Q: What is the target, and where does the binder sit?

A: It is a stress-response A/B barrel domain-containing protein from Pezizomycotina fungi. An antibody Fv is modelled against a mostly helical surface and an adjoining loop and strand. All structures and binding effects here are computed, not measured.

Q: The target sequence is: MSKIYRVTLFKLPKEEDINGVLPKYAALKDEAKKDGKPYILSASASRIHQDPRNQGFTVCATTSFASLDDMRYYDNEDEAHGAIKTYLKQRVEGPPLMVYMDKE

The starting Fv is: VH: QLQLQESGPGLVKPSETLTLTCTVSGGKISGDNYYWVWIRQPPGKGLEWIGHIGELGFATYNPSLKSRVTVSVDTSKNQFSLKLNSVAATDTALYYCARADLLGYAGAIDIWGQGTLVTVSS VL: QSALTQPASVSGSPGQSITISCTGTSSDVKDLNFLSWYQQHPGKAPELMIYKVSNRPSGVSDRFSGSKSGNTASLTISGLQAEDEADYYCSSLTPDRKIVFGGGTKLTVL

This is the structural model for those sequences.
Amino acid sequence: MSKIYRVTLFKLPKEEDINGVLPKYAALKDEAKKDGKPYILSASASRIHQDPRNQGFTVCATTSFASLDDMRYYDNEDEAHGAIKTYLKQRVEGPPLMVYMDKE
Amino acid sequence: QLQLQESGPGLVKPSETLTLTCTVSGGKISGDNYYWVWIRQPPGKGLEWIGHIGELGFATYNPSLKSRVTVSVDTSKNQFSLKLNSVAATDTALYYCARADLLGYAGAIDIWGQGTLVTVSS
Amino acid sequence: QSALTQPASVSGSPGQSITISCTGTSSDVKDLNFLSWYQQHPGKAPELMIYKVSNRPSGVSDRFSGSKSGNTASLTISGLQAEDEADYYCSSLTPDRKIVFGGGTKLTVL
């Protein structure tokens, strides 16, 4: 079974911006729809504890999908994710780090 | 069926600013999994990457051009643009817009525009 | 000078196999894990032939294959045909998000 597990790290230097994004990820599983139905298997975001190895990353978002096709929809079509990206665009201090993998 | 079409002036005077626009049709400029790319090819020469814009609107540029170049996106018009300041004769080239697909093709460029020739001349 | 070095030209006869090399000469391109190949016919835009070293996009003939060894990637064209006559570019996406093109190789089919 080839579920997709995804981790995305963001550089949000302002506490208020961190506080704003966490509830958006918390709502994401319920708000995101594909063909009118929920499709995201899990979604959450958390603050990253301050540590000199963090390279400036402050928020970790985790999402999971049943397939790569669902992750492509998430990136290209999903309006709930689109709203999160619009929120982040003016607030992050650099490109995110995104990795995805098969969930075994 | 996503397609890319370059538009802009074919002739620009030295020291002026070159502005080109790429119109995307058959799809949206979207997603964290694409770069929207500008590439040029001087007559009879090879391909040169100029820069691109990607996730969350972050741009990356060829270091040799970085001081003179800006790439931007206008999602409401479904367009991305190139601005190259202070042009010289060596900026004469065929200019391509293109899409790199990070998720589908591991960052390779899967869609190219047809190219538009820009000549820098008095 | 490109950090990806290609021979200026190669030639072959119809039916033969030929190989075009692409060598990474800097730390940014030495492992070539995200190496792609493009074919450009005269007056046309480039077309993706190989991505991620050895993968073919849908619609690209299995006569085209890619490989790497060390810091050199290779594009091999088997069963050479007249329409294979074109310029070929290798390209790499670097870890810091730069795109690098090789200088290009002109393939002549004799």

How are residues named?

A: Binder residues carry H: for heavy chain or L: for light, and target residues have no prefix. Numbering is sequential along each chain, not an antibody scheme. Each mutant is made from and compared with the incumbent, the best design so far.

Q: What does Y to I at position H:34 do?

A: Predicted binding is about the same, so the incumbent stays. This CDR-H1 tyrosine rests against N76 and hydrogen-bonds to it, while isoleucine makes no lasting contact. A new hydrogen bond from H:N33 to D75 may compensate.

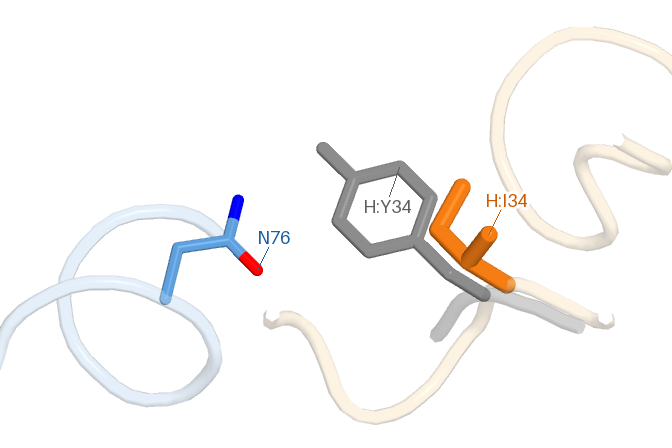
Y to I at position H:34 is shown near N76, with the old side chain gray, the new one orange and target residues blue. In every panel, a dashed line is a polar contact in that particular model; only those that persist from model to model count as bonds in the text.

Q: And N to Q at position H:33 with F to Y at position H:58?

A: This mutant is predicted to bind more weakly. In the incumbent, H:N33 touches D75, and H:F58 in CDR-H2 covers V92, G94 and P95. The mutant cannot be placed reliably, so contacts cannot explain the loss.

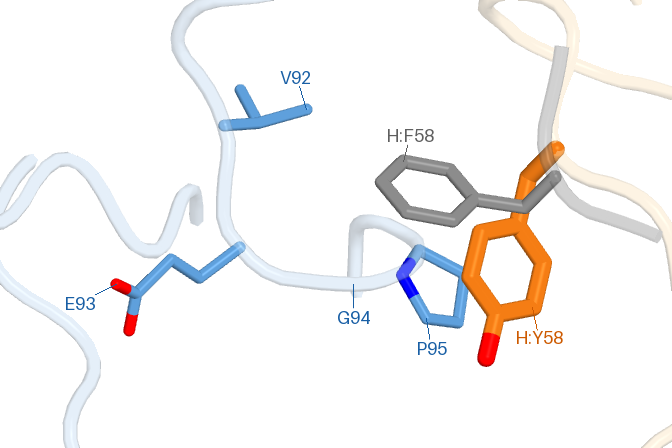
F to Y at position H:58 is shown with V92, E93, G94 and P95.

Q: What about S to K at position H:30?

A: The prediction is essentially unchanged. Lysine keeps serine's contact with N76 and adds a salt bridge to E77, but H:L103 loses contact with R72. The replacement is not kept.

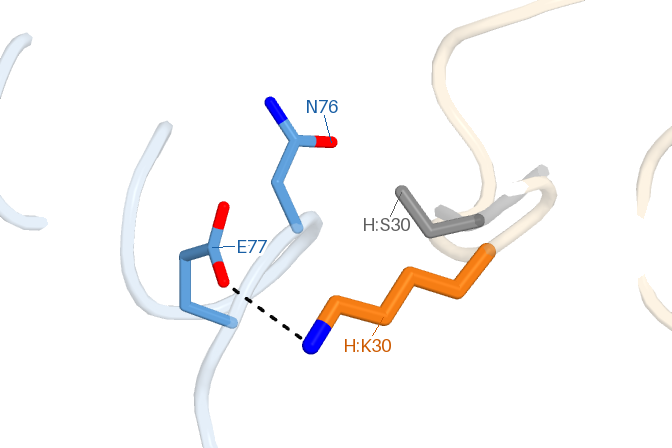
S to K at position H:30 is shown with N76 and E77.

Q: And G to D at position H:104?

A: It is predicted to bind far more tightly and becomes the incumbent. Glycine in CDR-H3 only grazes R72, whereas aspartate forms a salt bridge with it. Pairing that positive charge probably explains the gain.

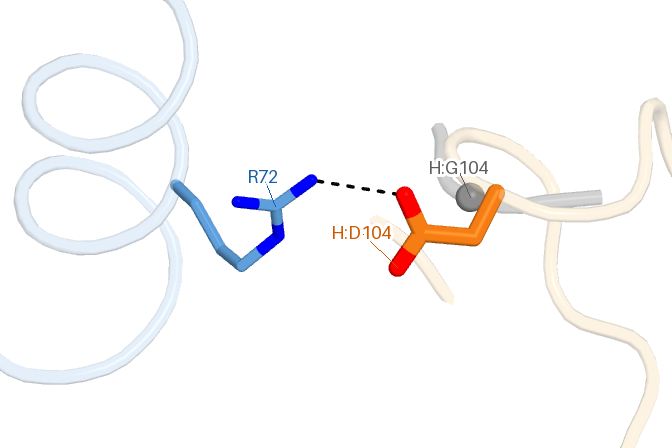
G to D at position H:104 is shown with R72.

Q: What does R to F at position L:97 do?

A: The mutant is predicted to bind more weakly. The CDR-L3 arginine lies against P95, while phenylalanine finds no stable partner. Heavy-chain contacts also shift: H:E55 gains a salt bridge to K85, for example, but H:L56 loses L88.

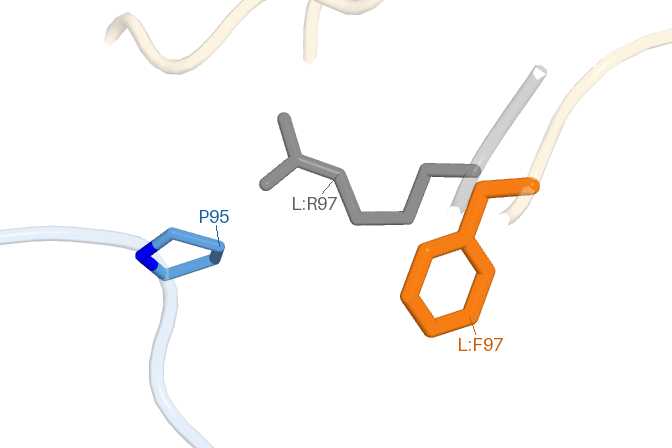
R to F at position L:97 is shown with P95.

Q: And D to R at position H:32?

A: Much weaker binding is predicted. This CDR-H1 aspartate forms salt bridges with R6 and K85, despite sitting near the negative D75. Arginine may be repelled by those two positive residues, though its pose is too uncertain to tell.

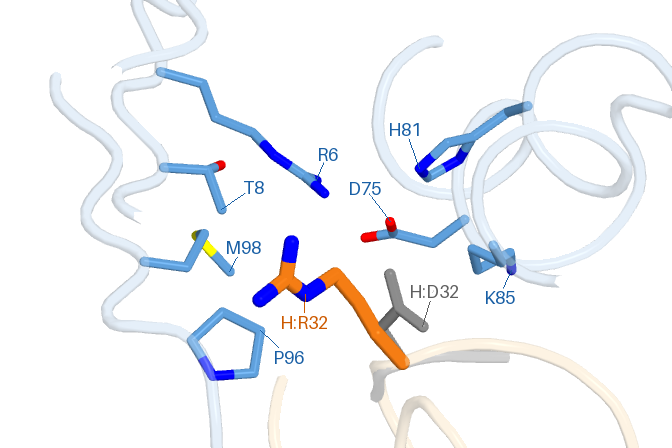
D to R at position H:32 is shown with R6, D75, H81 and K85.

Q: What about L to V at position H:56?

A: It is predicted to bind far more weakly. Leucine nestles among K85, L88, V92 and P96, while valine reaches only L88 and P96, probably underfilling this largely nonpolar patch. H:D32 also loses its bridge to K85, and H:F58 its contact with V92.

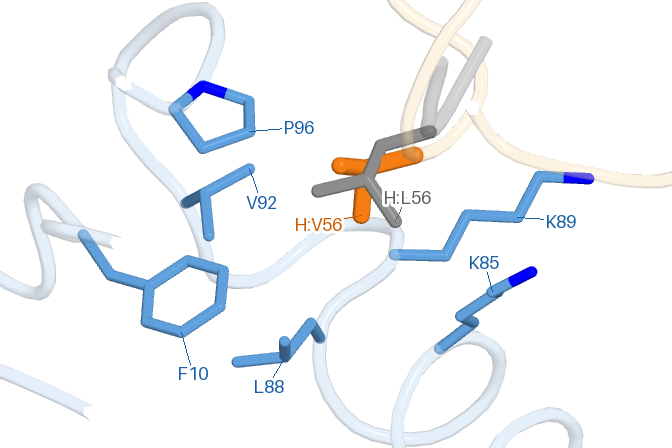
L to V at position H:56 is shown with K85, L88, V92 and P96.

Q: And E to Y at position H:55?

A: Predicted binding hardly moves, and glutamate stays. Tyrosine keeps the contact with P96 and adds K85, while H:L103 picks up L68. These extra contacts bring no evident benefit.

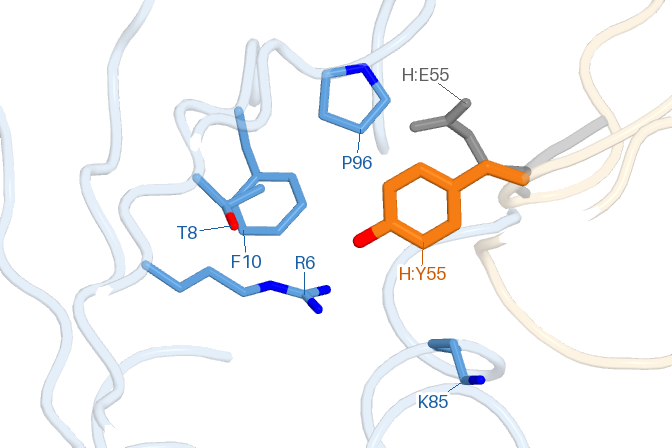
E to Y at position H:55 is shown with R6, F10, K85 and P96.

Q: How does S to M at position H:30 fare?

A: It is predicted to bind about as tightly as the incumbent, which stays. Serine now only brushes N76, and methionine holds no contact, suggesting a peripheral position.

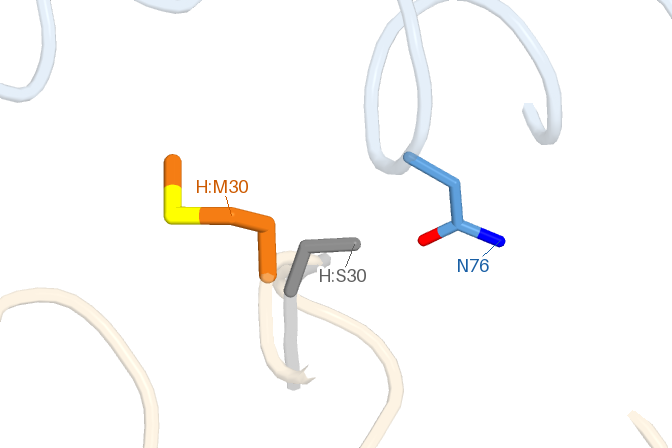
S to M at position H:30 is shown with N76.

Q: And D to E at position H:32 with D to N at position H:104?

A: The pair is predicted to bind far more weakly. Glutamate keeps the bridge to R6, loses the one to K85 and remains near D75. Neutral asparagine reduces the R72 salt bridge to a hydrogen bond, and H:N33 loses its bond to N76. Either replacement could be responsible.

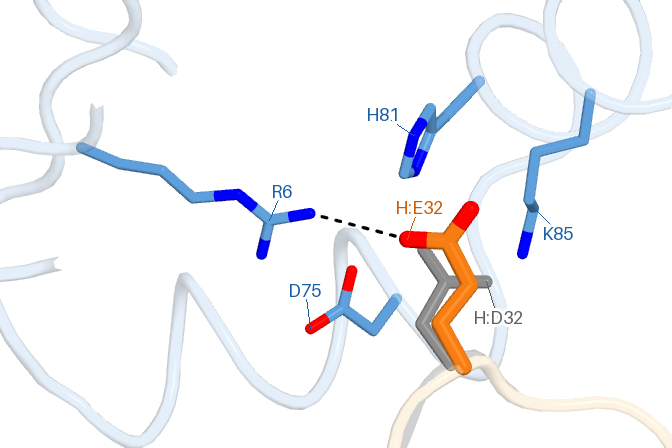
D to E at position H:32 is shown with R6, D75, H81 and K85.

Q: What about N to K at position H:33 with E to V at position H:55?

A: Predicted binding is much weaker. In the incumbent, H:N33 touches D75 and hydrogen-bonds to N76, while H:E55 meets P96. The mutant has no dependable pose, leaving the cause open.

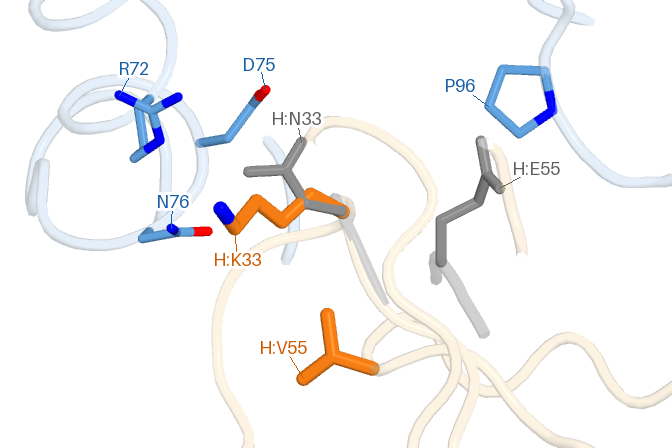
N to K at position H:33 and E to V at position H:55 are laid onto the earlier design's pose beside R72, D75, N76 and P96.

Q: And D to S at position H:32 with L to Q at position H:103?

A: This mutant is predicted to bind more tightly, and both replacements carry forward. Serine gives up the bridges to R6 and K85 but hydrogen-bonds to D75, including its backbone, plausibly relieving charge repulsion. Glutamine trades leucine's contacts with R72 and Y100 for contact with M71 and a hydrogen bond to the L68 backbone. Nearby, H:Y34 gains a bond to N76 as H:N33 loses one. Neither replacement can be credited alone.

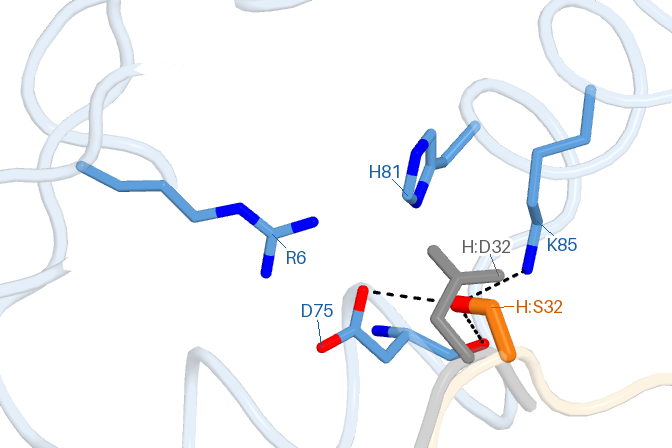
D to S at position H:32 is shown with R6, D75, H81 and K85.

Q: What does G to D at position H:57 do?

A: Tighter binding is predicted, making this the incumbent. Glycine scarcely reaches K89, whereas aspartate lies against it and forms a salt bridge. That charge pair beside the nonpolar CDR-H2 contacts likely supplies the gain.

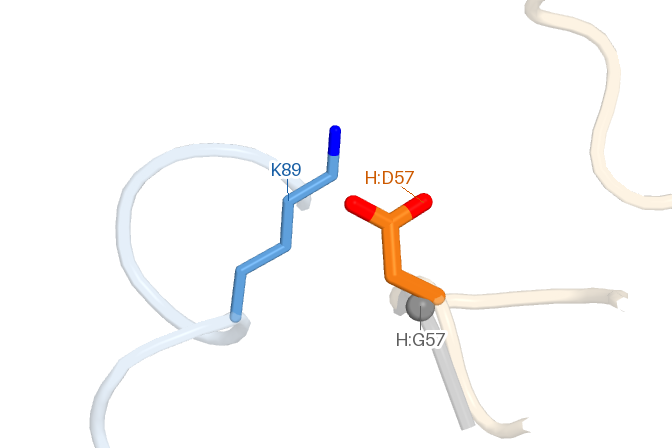
G to D at position H:57 is shown with K89.

Q: And G to F at position H:31 with Y to F at position H:34?

A: The mutant is predicted to bind far more weakly. H:G31 skims D75 and N76, but its replacement makes no lasting contact. H:F34, lacking the hydroxyl, loses the hydrogen bond to N76. H:S32 and H:N33 lose bonds to D75 and N76 respectively, although H:S32 gains one to K85.

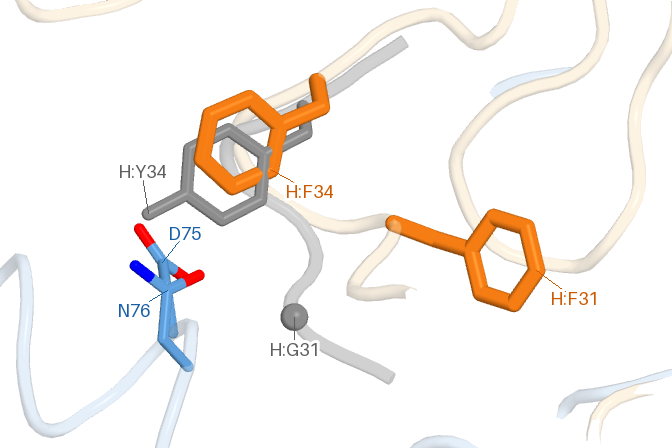
G to F at position H:31 and Y to F at position H:34 are shown with D75 and N76.

Q: What about G to R at position H:31 with Y to W at position H:34?

A: It is predicted to bind more weakly. Arginine finds no steady partner, tryptophan touches N76 without hydrogen-bonding, and H:S32 and H:N33 shift as in the previous mutant. Since isoleucine at H:34 is tolerated in the starting design, losing the flexible glycine may be what disturbs the loop, but no mutant isolates it.

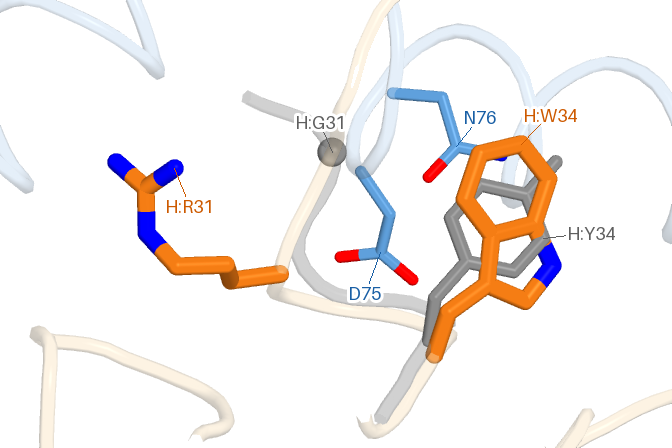
G to R at position H:31 and Y to W at position H:34 are shown with D75 and N76.

Q: And S to R at position H:32?

A: Far weaker binding is predicted. Arginine keeps the backbone-to-backbone bond with D75 and adds a backbone bond to N76, but loses serine's other bonds to D75. Its positive charge also sits near R6, a likely source of repulsion.

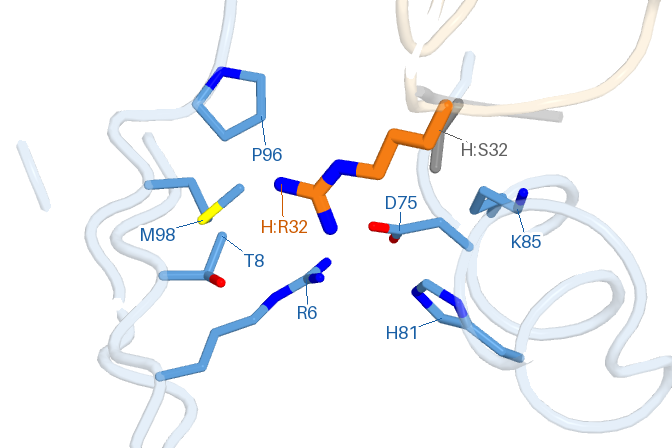
S to R at position H:32 is shown with R6, D75, H81 and K85.

Q: How does S to I at position H:32 fare?

A: It is predicted to bind much more weakly. Isoleucine touches D75 and K85 but makes none of serine's hydrogen bonds, and H:N33 loses its backbone bond to N76. A new bond from L:R97 to the P96 backbone apparently cannot compensate.

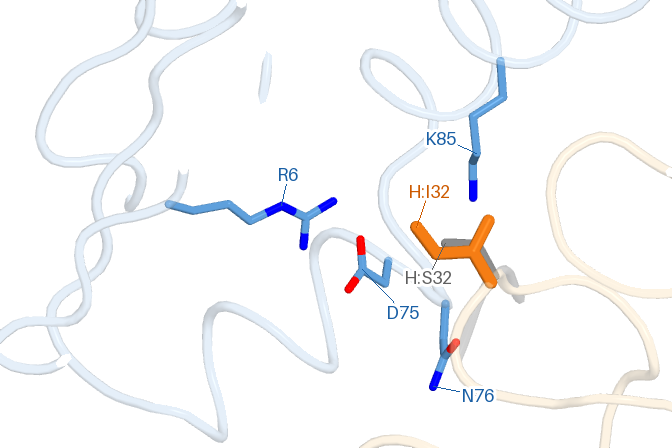
S to I at position H:32 is shown with R6, D75, N76 and K85.

Q: Which design comes out best?

A: The one carrying H:S32, H:D57, H:Q103 and H:D104. It is predicted to bind far more tightly than the start, with a confidently modelled interface. Its sequence is: VH: QLQLQESGPGLVKPSETLTLTCTVSGGKISGSNYYWVWIRQPPGKGLEWIGHIGELDFATYNPSLKSRVTVSVDTSKNQFSLKLNSVAATDTALYYCARADLQDYAGAIDIWGQGTLVTVSS VL: QSALTQPASVSGSPGQSITISCTGTSSDVKDLNFLSWYQQHPGKAPELMIYKVSNRPSGVSDRFSGSKSGNTASLTISGLQAEDEADYYCSSLTPDRKIVFGGGTKLTVL

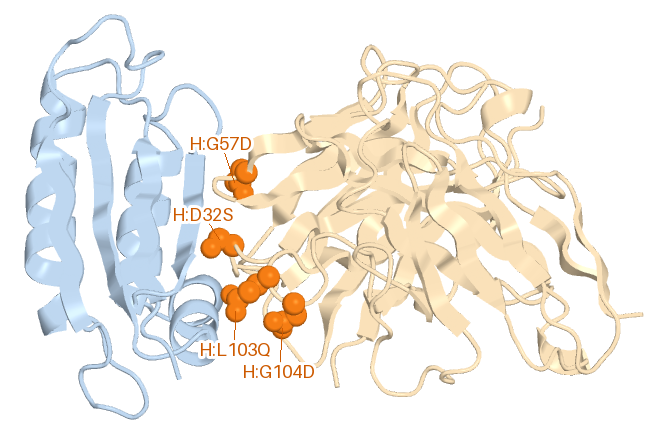
The final complex is shown with the target pale blue, the binder pale orange and side chains that differ from the start as orange spheres.

Q: What does this target want from a binder?

A: The predictions favor aspartates at H:104 and H:57, facing R72 and K89, and leucine at H:56, reaching L88, V92 and P96. H:F58 covers the adjoining loop, with L:R97 against P95. At H:32 they favor a small polar residue that hydrogen-bonds to D75, with serine's advantage seen only alongside glutamine at H:103. H:N33 and H:Y34 hold N76, and glycine is the safer choice at H:31.

They disfavor arginine or isoleucine at H:32, the shorter valine at H:56 and phenylalanine at L:97. The larger side chains tried at H:30 and H:55 bring no predicted gain.